# A minibinder against a Desulfovibrionaceae tetratricopeptide repeat protein

The starting design is a 68-residue minibinder that lays two helices across a mostly helical surface of its target, a tetratricopeptide repeat protein from Desulfovibrionaceae. All structures and outcomes here are computed, not measured.

Target sequence: MFSDSDISLLLDVANAACHKGHVADARSIYEGVLAVRPGFAPARLGQALSHAVVNEFAEAERIINEEVLAEAPEDTDAKALLGLTYFLAGRDEEARDVLRPVAEGDTPAAYVARGLLEGIR

Starting binder: MTKEEAEKVFERIRELLEKSPDPEPIVKMLDAVKSYFQSEYEAGEIDVDEFFEEAEALQRLVEEKRNQ

The predicted pose of the binder on its target:
């Protein structure tokens, strides 16, 4: 079994690649992580991010709901990413609904959720 | 990204390749990391080009595993 720190470095590279628009590279890295850690939520959320950044919102939403939240309904990182996905898709009411409870917490995702809520007017 | 951080990335990929029963997802990961780092090097976002020899050595190891 590979340690979380070994996997975390690879996910950091993939997430950076997503932010830079290197979506295909990012997806190949996420798939490699999932091959050695099946069902690893941070990698599945990375896959969803890779779809959201190219406006493939339905696929991003499917991954978050069906592959992450179905097994971990209280995953605040997943909820924040779902809110971001709704926001990018122009689905403001749905974004607010998912983000508001996250923003009331004190997890790292709460900071992201509050920032997104301020942007939805 | 520093040279040390980039070398650590390839070290982790090497460890995955050595321990994984199926090398193909790890091979695709290696190719993707090489492509992304090359793009970052050309854009001036990283200044480490010598790690590409390390990536080439891993690629040869991958080809040996594929032929088993």

On binder helix 1, Lys8 and Val9 rest against target Leu9, Ile13 meets target Leu10, and Leu16 and Lys19 cover target Phe2. On helix 2, Met29 sits in a hydrophobic patch and Tyr36 lies along the target from Val13 to His22. Nearby, binder Ser35 and Ser39 hydrogen-bond to target Asp25 and His22 respectively, and binder Glu40 forms a salt bridge with target Lys20.

Every replacement is in the binder. Each mutant is made from and compared with the current lead, initially the starting design.

## 1. M1V, V9L, S39T

Binder Met1 grazes target Val13, Val9 contacts target Leu9 and Val13, and Ser39 hydrogen-bonds to target His22. Replacing all three is expected to reduce affinity greatly, and the current lead stays.

The mutant has no reliable bound structure, so any cause is a guess. Leucine may be too long for the space at position 9, or threonine's extra methyl may disturb the hydrogen bond.

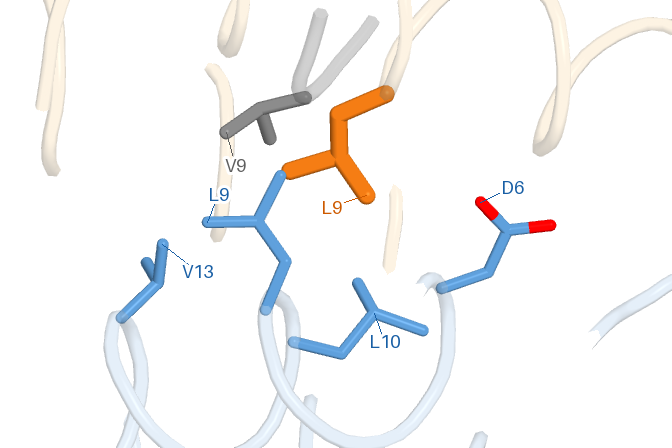
V9L beside target Asp6, Leu9, Leu10 and Val13, with the old side chain gray, the new one orange and target residues blue. Here and below, any dashes link polar atoms that lie close in one sampled model; only those that persist from model to model count as bonds in the text.

## 2. K28N, A32K, S35Y

On binder helix 2, Lys28 brushes target Ser28, while Ala32 rests against target Asp25 and Ser35 hydrogen-bonds to it. The mutant is a far poorer predicted binder and is dropped.

Its position on the target is uncertain. Lysine could in principle pair with the aspartate, but both lysine and tyrosine probably need more room than this close approach allows.

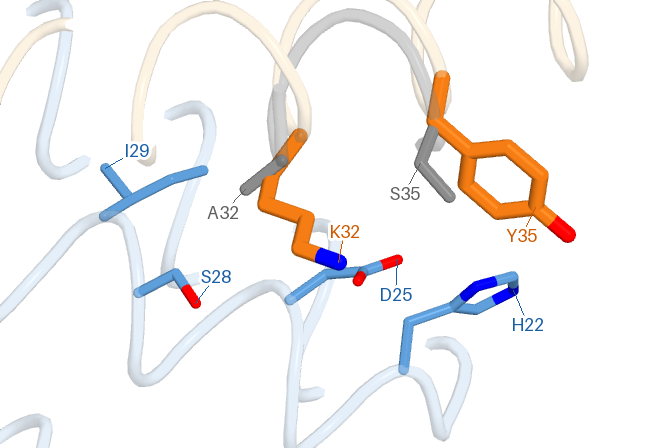
A32K and S35Y with target His22, Asp25, Ser28 and Ile29.

## 3. K19M, A32K

Binder Ala32, next to target Asp25, again becomes lysine, while Lys19, against target Phe2, becomes methionine. The pair ranks far worse and is not kept.

No dependable complex emerges. The replacement shared with mutant 2 strengthens the suspicion that position 32 needs a small residue, although neither mutant tests it alone.

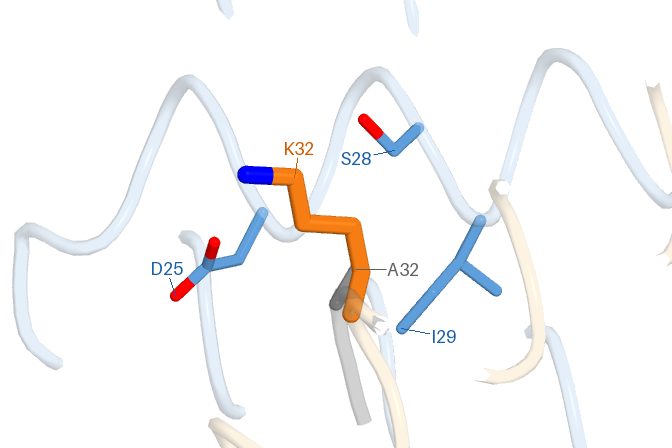
A32K near target Asp25, Ser28 and Ile29.

## 4. M1V, K19L, E40Y

Binder Met1 lightly touches target Val13, Lys19 leans on target Phe2, and Glu40 pairs with target Lys20. These replacements are predicted to be very harmful, leaving the current lead in place.

The binder cannot be placed with confidence. Tyrosine removes the negative charge facing the target lysine, a plausible cost, though the other replacements may contribute.

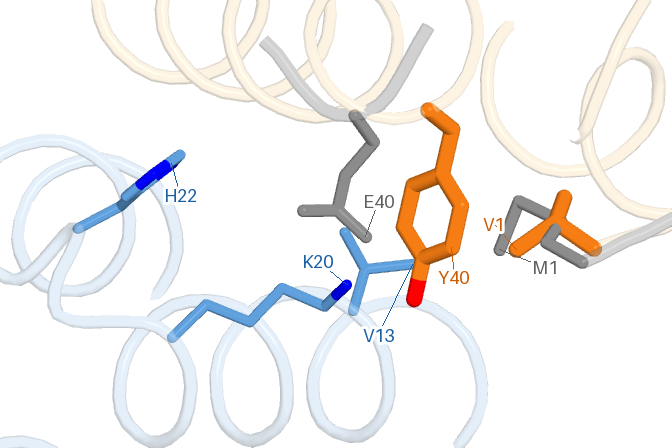
E40Y and M1V with target Val13, Lys20 and His22.

## 5. K19Y, E40Y

Tyrosines replace binder Lys19, which contacts target Phe2, and Glu40, the partner of target Lys20. This is expected to hurt badly, and neither is retained.

There is no trustworthy structure to show whether binder Tyr19 stacks with the target phenylalanine. As in mutant 4, losing the salt bridge is a likely problem.

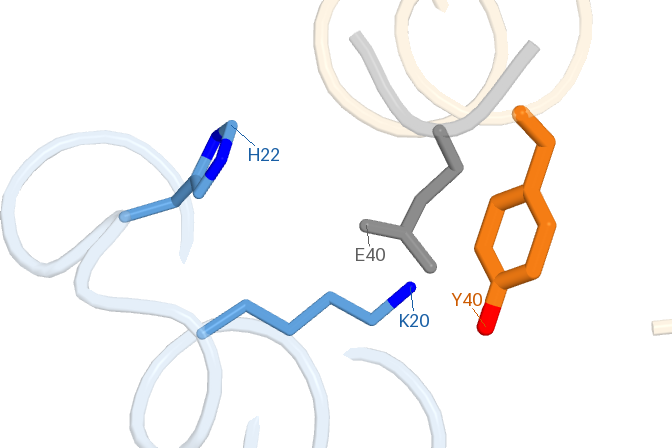
E40Y beside target Lys20 and His22.

## 6. R12M, M29F, F37V

Binder Arg12 lies against target Asp6, Met29 nestles among target Leu10, Ile29, Gly32 and Val33, and Phe37 just reaches target Val13. The mutant ranks far worse and is set aside.

Its binding mode is unresolved. A rigid ring may not fit where flexible methionine does, but the changes at positions 12 and 37 could also matter.

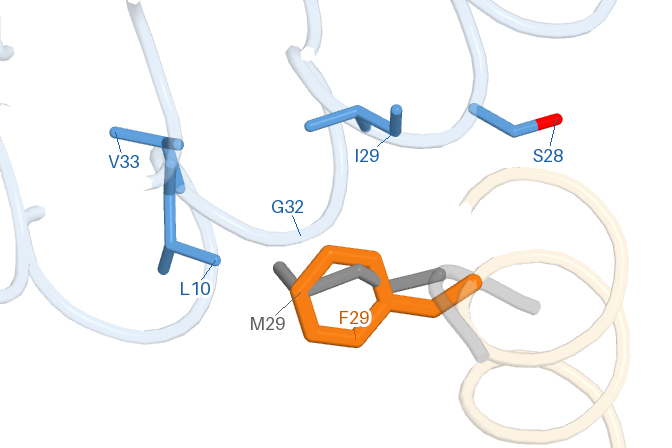
M29F among target Leu10, Ser28, Ile29, Gly32 and Val33.

## 7. K8E, K19E, F37G

Binder Lys8 and Lys19, on target Leu9 and Phe2 respectively, reverse charge, and Phe37, at the edge of target Val13, loses its side chain. The result is a poorer predicted binder, so the current lead holds.

Binder Glu8 still contacts target Leu9. Glu19 shifts to target Val36 and forms a salt bridge with target Arg37, and binder Leu16 also reaches Val36. These added contacts do not explain the decline. Glycine may destabilize helix 2, or the charge at position 8 may matter.

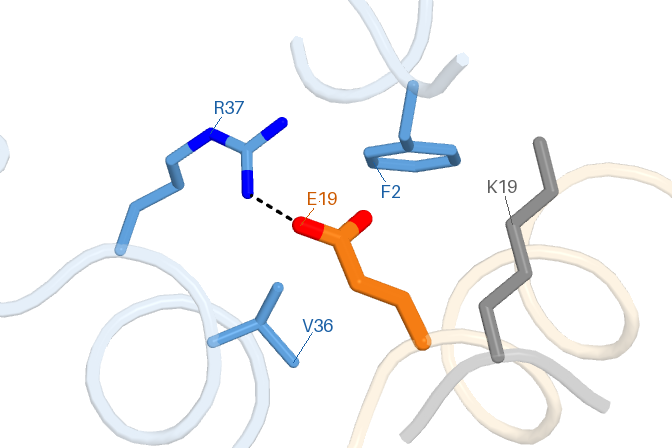
K19E with target Phe2, Val36 and Arg37.

## 8. V33S, E45K

Binder Val33 sits against target Ile29, and Glu45, in a loop, skims target Lys20. Their replacement is expected to reduce affinity sharply and is not carried forward.

The prediction gives no convincing arrangement. A serine hydroxyl may be poorly suited to facing isoleucine, and the new lysine may repel the target's lysine.

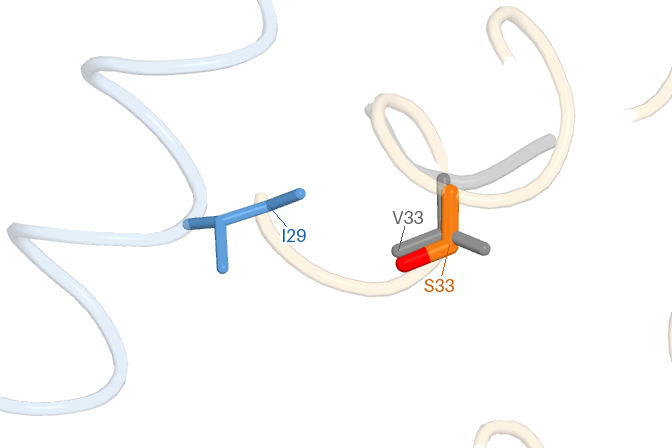
V33S opposite target Ile29.

## 9. I26Q, E40Y

Binder Ile26 makes glancing contact with target Gly32 and Val36, while Glu40 bridges to target Lys20. The combination is predicted to be highly harmful and is discarded.

No clear docking is found. E40Y has now fared badly with three different sets of companions, which suggests that the glutamate matters. Glutamine also brings polarity near a hydrophobic surface.

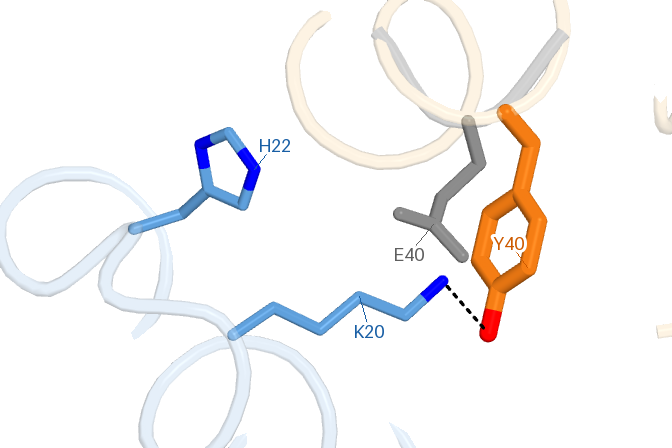
E40Y facing target Lys20 and His22.

## 10. K19E, Y36F

Binder Lys19 touches target Phe2, and Tyr36 spans target Val13, Ala17, Lys20 and His22. The two replacements are expected to enhance affinity, and this mutant becomes the current lead.

Binder Phe36 keeps the ring's contacts and adds target Ala16, while Glu19 stays on target Phe2. Elsewhere, binder Leu16 gains target Val36 and Phe37 settles onto target Val13. Without its hydroxyl, the ring may sit more comfortably on this largely nonpolar patch, though its contribution cannot be separated from that of the charge reversal.

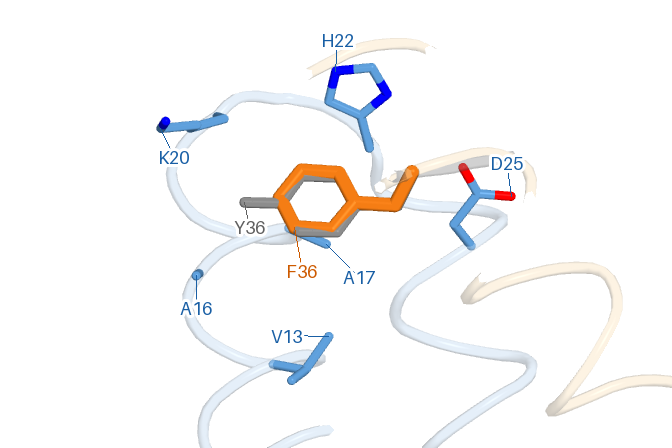
Y36F with target Val13, Ala16, Ala17, Lys20, His22 and Asp25.

## 11. M29L, A32G

Binder Met29 contacts target Leu10, Ile29, Gly32 and Val33, and Ala32 meets target Asp25. Changing both is predicted to be harmless but no real gain, so the current lead remains.

Binder Leu29 holds the same patch except for target Val33, and binder Gly32 makes only faint contact. Binder Lys28 gains a salt bridge to target Glu31, and Phe36 gains contact and a backbone hydrogen bond with target Asp25, but Leu16 loses target Val36. The gains and losses may cancel.

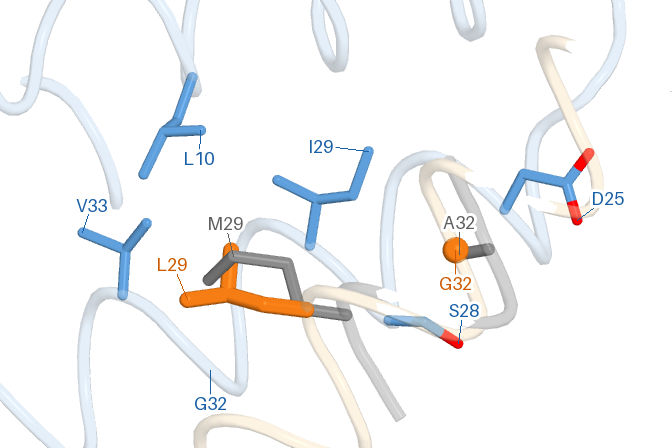
M29L and A32G with target Leu10, Asp25, Ser28, Ile29, Gly32 and Val33.

## 12. V9A, M29L

Binder Val9, resting on target Leu9, shrinks to alanine, and Met29, in the patch around target Leu10 and Ile29, again becomes leucine. This is a much poorer predicted binder and is not adopted.

The new contacts cannot be read reliably. Since leucine is tolerated in mutant 11, suspicion falls on alanine, which may be too short to cover target Leu9. Together with mutant 1, this hints that valine is about the size position 9 needs.

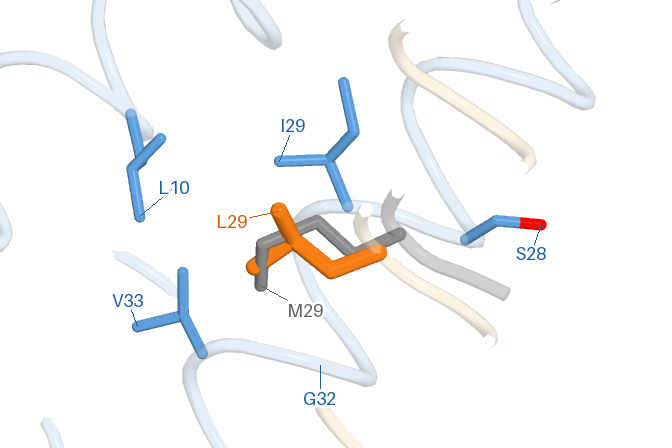
M29L among target Leu10, Ser28, Ile29, Gly32 and Val33.

## 13. R12S, M29L, K34R

In the current lead, Arg12 touches target Leu10 and forms a salt bridge with target Asp6. Binder Met29 occupies its hydrophobic patch, and Lys34 has no lasting target contact. The mutant ranks better and takes over as the current lead.

Binder Ser12 trades the salt bridge for a hydrogen bond to the backbone of target Asp6, and binder Glu5 now reaches target Leu9. Leu29 contacts target Leu10, Ile29 and Gly32, while Arg34 stays off the interface. A shorter residue at 12 may let helix 1 seat differently, but no replacement is isolated.

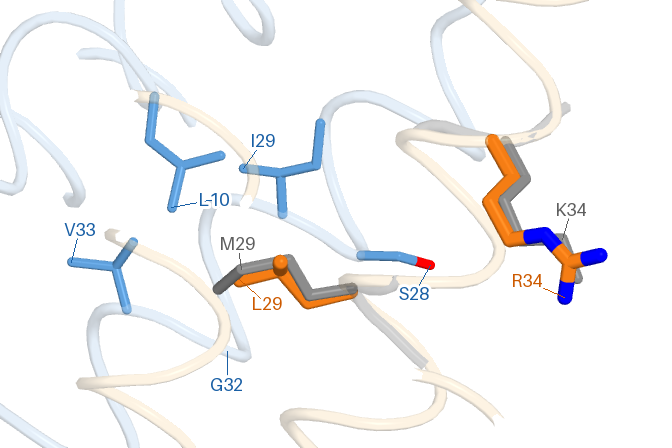
M29L and K34R with target Leu10, Ser28, Ile29, Gly32 and Val33.

## 14. E15D, F36P

Binder Glu15 touches target Phe2 and lies near the like charge of target Asp6. Phe36 covers target Val13, Ala16, Ala17, Lys20 and His22. The replacements are expected to hurt severely, and both are dropped.

No credible complex is obtained. Proline is the likelier cause, since it removes the broad aromatic surface and lacks the backbone NH that a helix uses for hydrogen bonding.

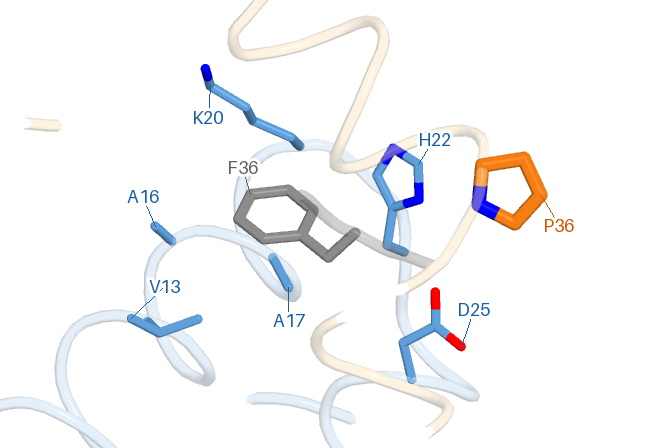
F36P laid onto the earlier design's pose, with target Val13, Ala16, Ala17, Lys20, His22 and Asp25.

## 15. E19K, F36L

Binder Glu19, now against target Val36, reverts to lysine, and Phe36, lying between target Val13 and His22, becomes leucine. The mutant ranks about the same, and the current lead is unchanged.

Binder Lys19 only grazes target Val36. Leu36 keeps target Ala17 and His22 and adds Asp25, but gives up Val13, Ala16 and Lys20. Binder Glu40 also loses its close packing with target Lys20. The thinner contacts do not explain the level result, which suggests that a sizeable nonpolar residue can serve at 36 without being aromatic.

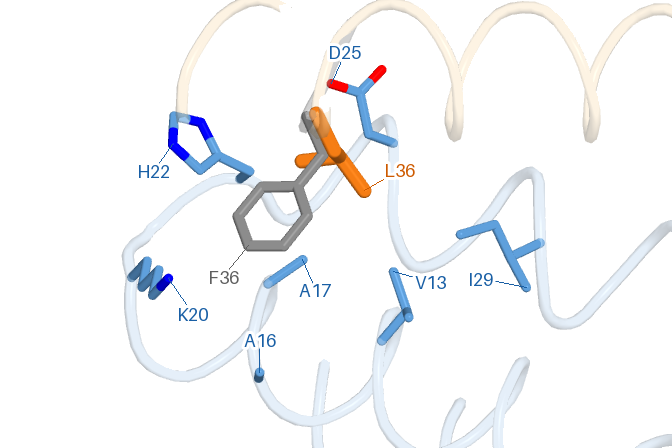
F36L with target Val13, Ala16, Ala17, Lys20, His22, Asp25 and Ile29.

## 16. L16Y, P25Q

Binder Leu16 contacts target Phe2 and Val36, and Pro25 rests on target Ala35. The pair is expected to reduce affinity greatly and is left behind.

Where the mutant sits is unclear. Tyrosine may overfill the leucine's space, while glutamine could alter the start of helix 2 and spoil a compact nonpolar contact.

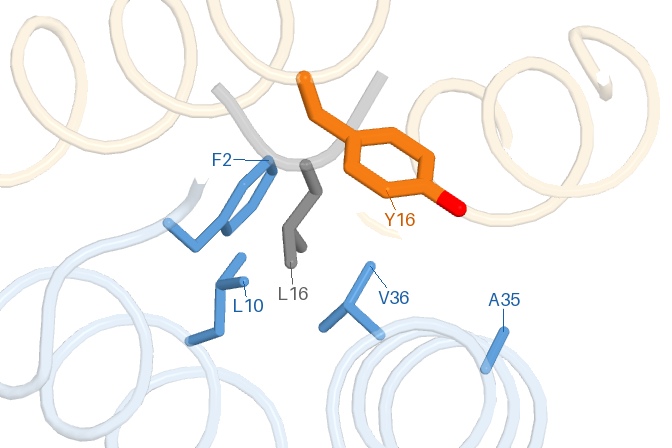
L16Y near target Phe2, Leu10, Ala35 and Val36.

## 17. F36Y, E40W

Binder Phe36, on the patch around target Ala17, regains its hydroxyl, and Glu40, paired with target Lys20, becomes tryptophan. The mutant ranks far worse, so the current lead stands.

It yields no dependable binding geometry. Tyrosine at 36 is compatible with the starting interface, so exchanging the acid at 40 for another bulky ring is probably the larger cost.

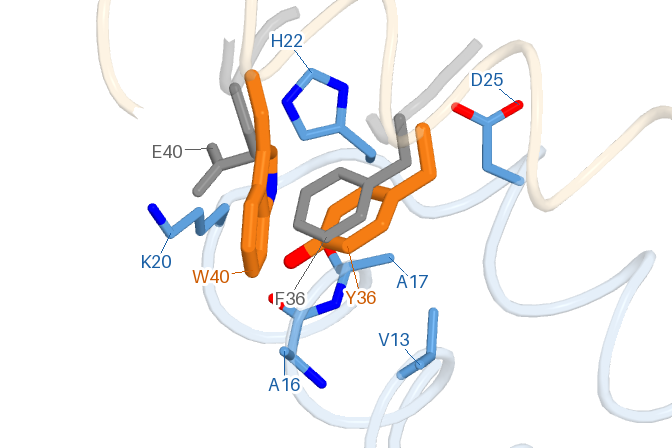
F36Y and E40W with target Val13, Ala16, Ala17, Lys20, His22 and Asp25.

## 18. K28T, F37T, S39F

Binder Phe37 lies against target Val13, while Lys28 and Ser39 only brush target Ser28 and His22 respectively. This set is predicted to be very harmful and is not kept.

The modelled placement is unreliable. Threonine may give up useful hydrophobic packing at 37, and phenylalanine at 39 may crowd the target histidine.

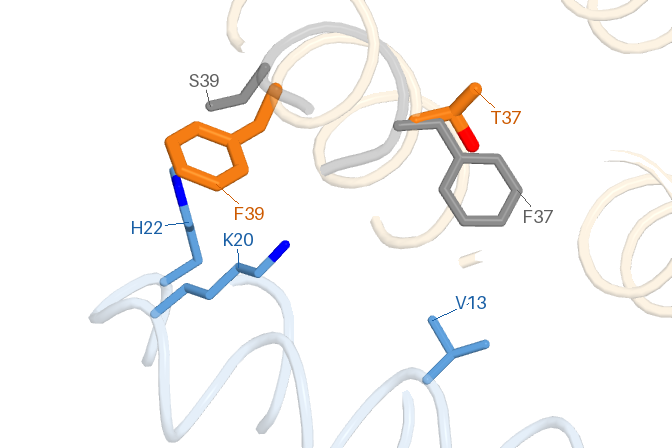
S39F and F37T beside target Val13, Lys20 and His22.

## 19. A32G, V33A, V48G

Binder Ala32 contacts target Asp25 and Ile29, binder Val33 also meets that isoleucine, and Val48 sits in a loop without persistent target contact. Trimming all three is predicted to be helpful, and the mutant becomes the current lead.

Binder Gly32 and Ala33 touch the target only lightly, and the new contacts appear on helix 1. Ser12 now rests on target Asp6 and hydrogen-bonds to its side chain instead of its backbone, while Glu19 hydrogen-bonds to the backbone of target Phe2. Binder Glu5 and Ile26 lose their packing against target Leu9 and Gly32 respectively. Smaller side chains may let the helices settle more favorably. If so, any trouble from serine at 33 in mutant 8 probably reflects polarity more than size.

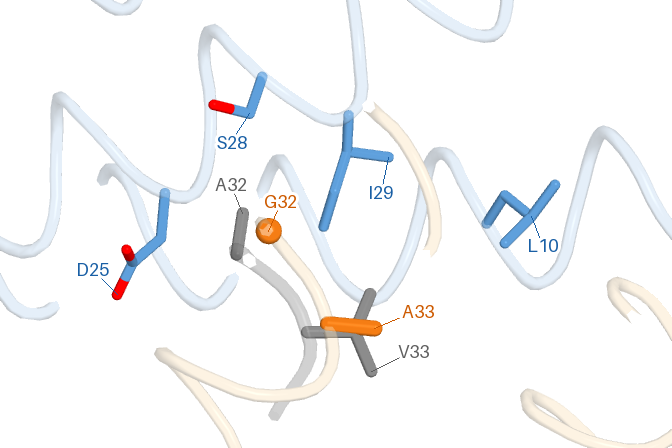
A32G and V33A with target Leu10, Asp25, Ser28 and Ile29.

## The final design

Mutant 19 is the best overall, a far better predicted binder than the start, with a confidently modelled interface. It carries R12S, K19E, M29L, A32G, V33A, K34R, Y36F and V48G.

Final binder: MTKEEAEKVFESIRELLEESPDPEPIVKLLDGARSFFQSEYEAGEIDGDEFFEEAEALQRLVEEKRNQ

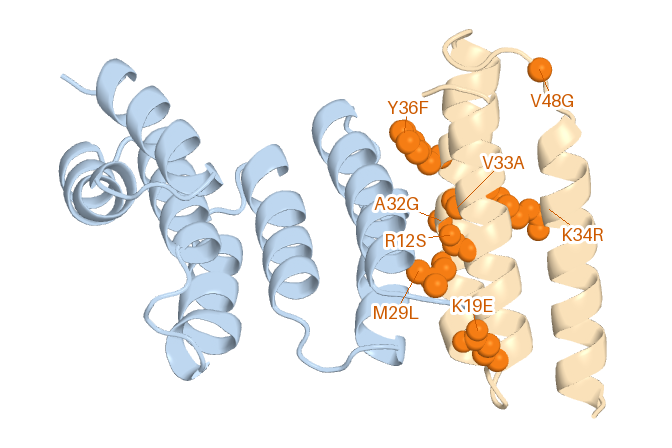
The whole final complex, with the target pale blue, the binder pale orange and side chains that differ from the start as orange spheres.

## What this target wants from a binder

The predictions favor a hydrophobic face spread over two helices, though every mutant combines replacements, so single-position preferences are inferences. On helix 1, Val9, Ile13 and Leu16 cover target Leu9, Leu10, Phe2 and Val36. On helix 2, leucine or methionine suits position 29, against target Leu10, Ile29 and Gly32. Phenylalanine suits position 36, over target Val13, Ala17 and His22, with leucine apparently tolerated and binder Phe37 alongside. Between these anchors, the favored design keeps positions 32 and 33 small, with glycine and alanine.

Around this face, the predictions favor binder Glu40 opposite target Lys20, and serines at 12 and 35 for target Asp6 and Asp25. The final model also pairs binder Lys28 with target Glu31, and binder Glu19 with the backbone of target Phe2, although lysine seems acceptable at 19.

The most consistent warnings are against an aromatic residue at binder position 40, lysine at 32 and loss of the ring at 37. Proline at 36, resizing Val9, rings at 16 or 29 and serine at 33 also occur only in much poorer predicted binders.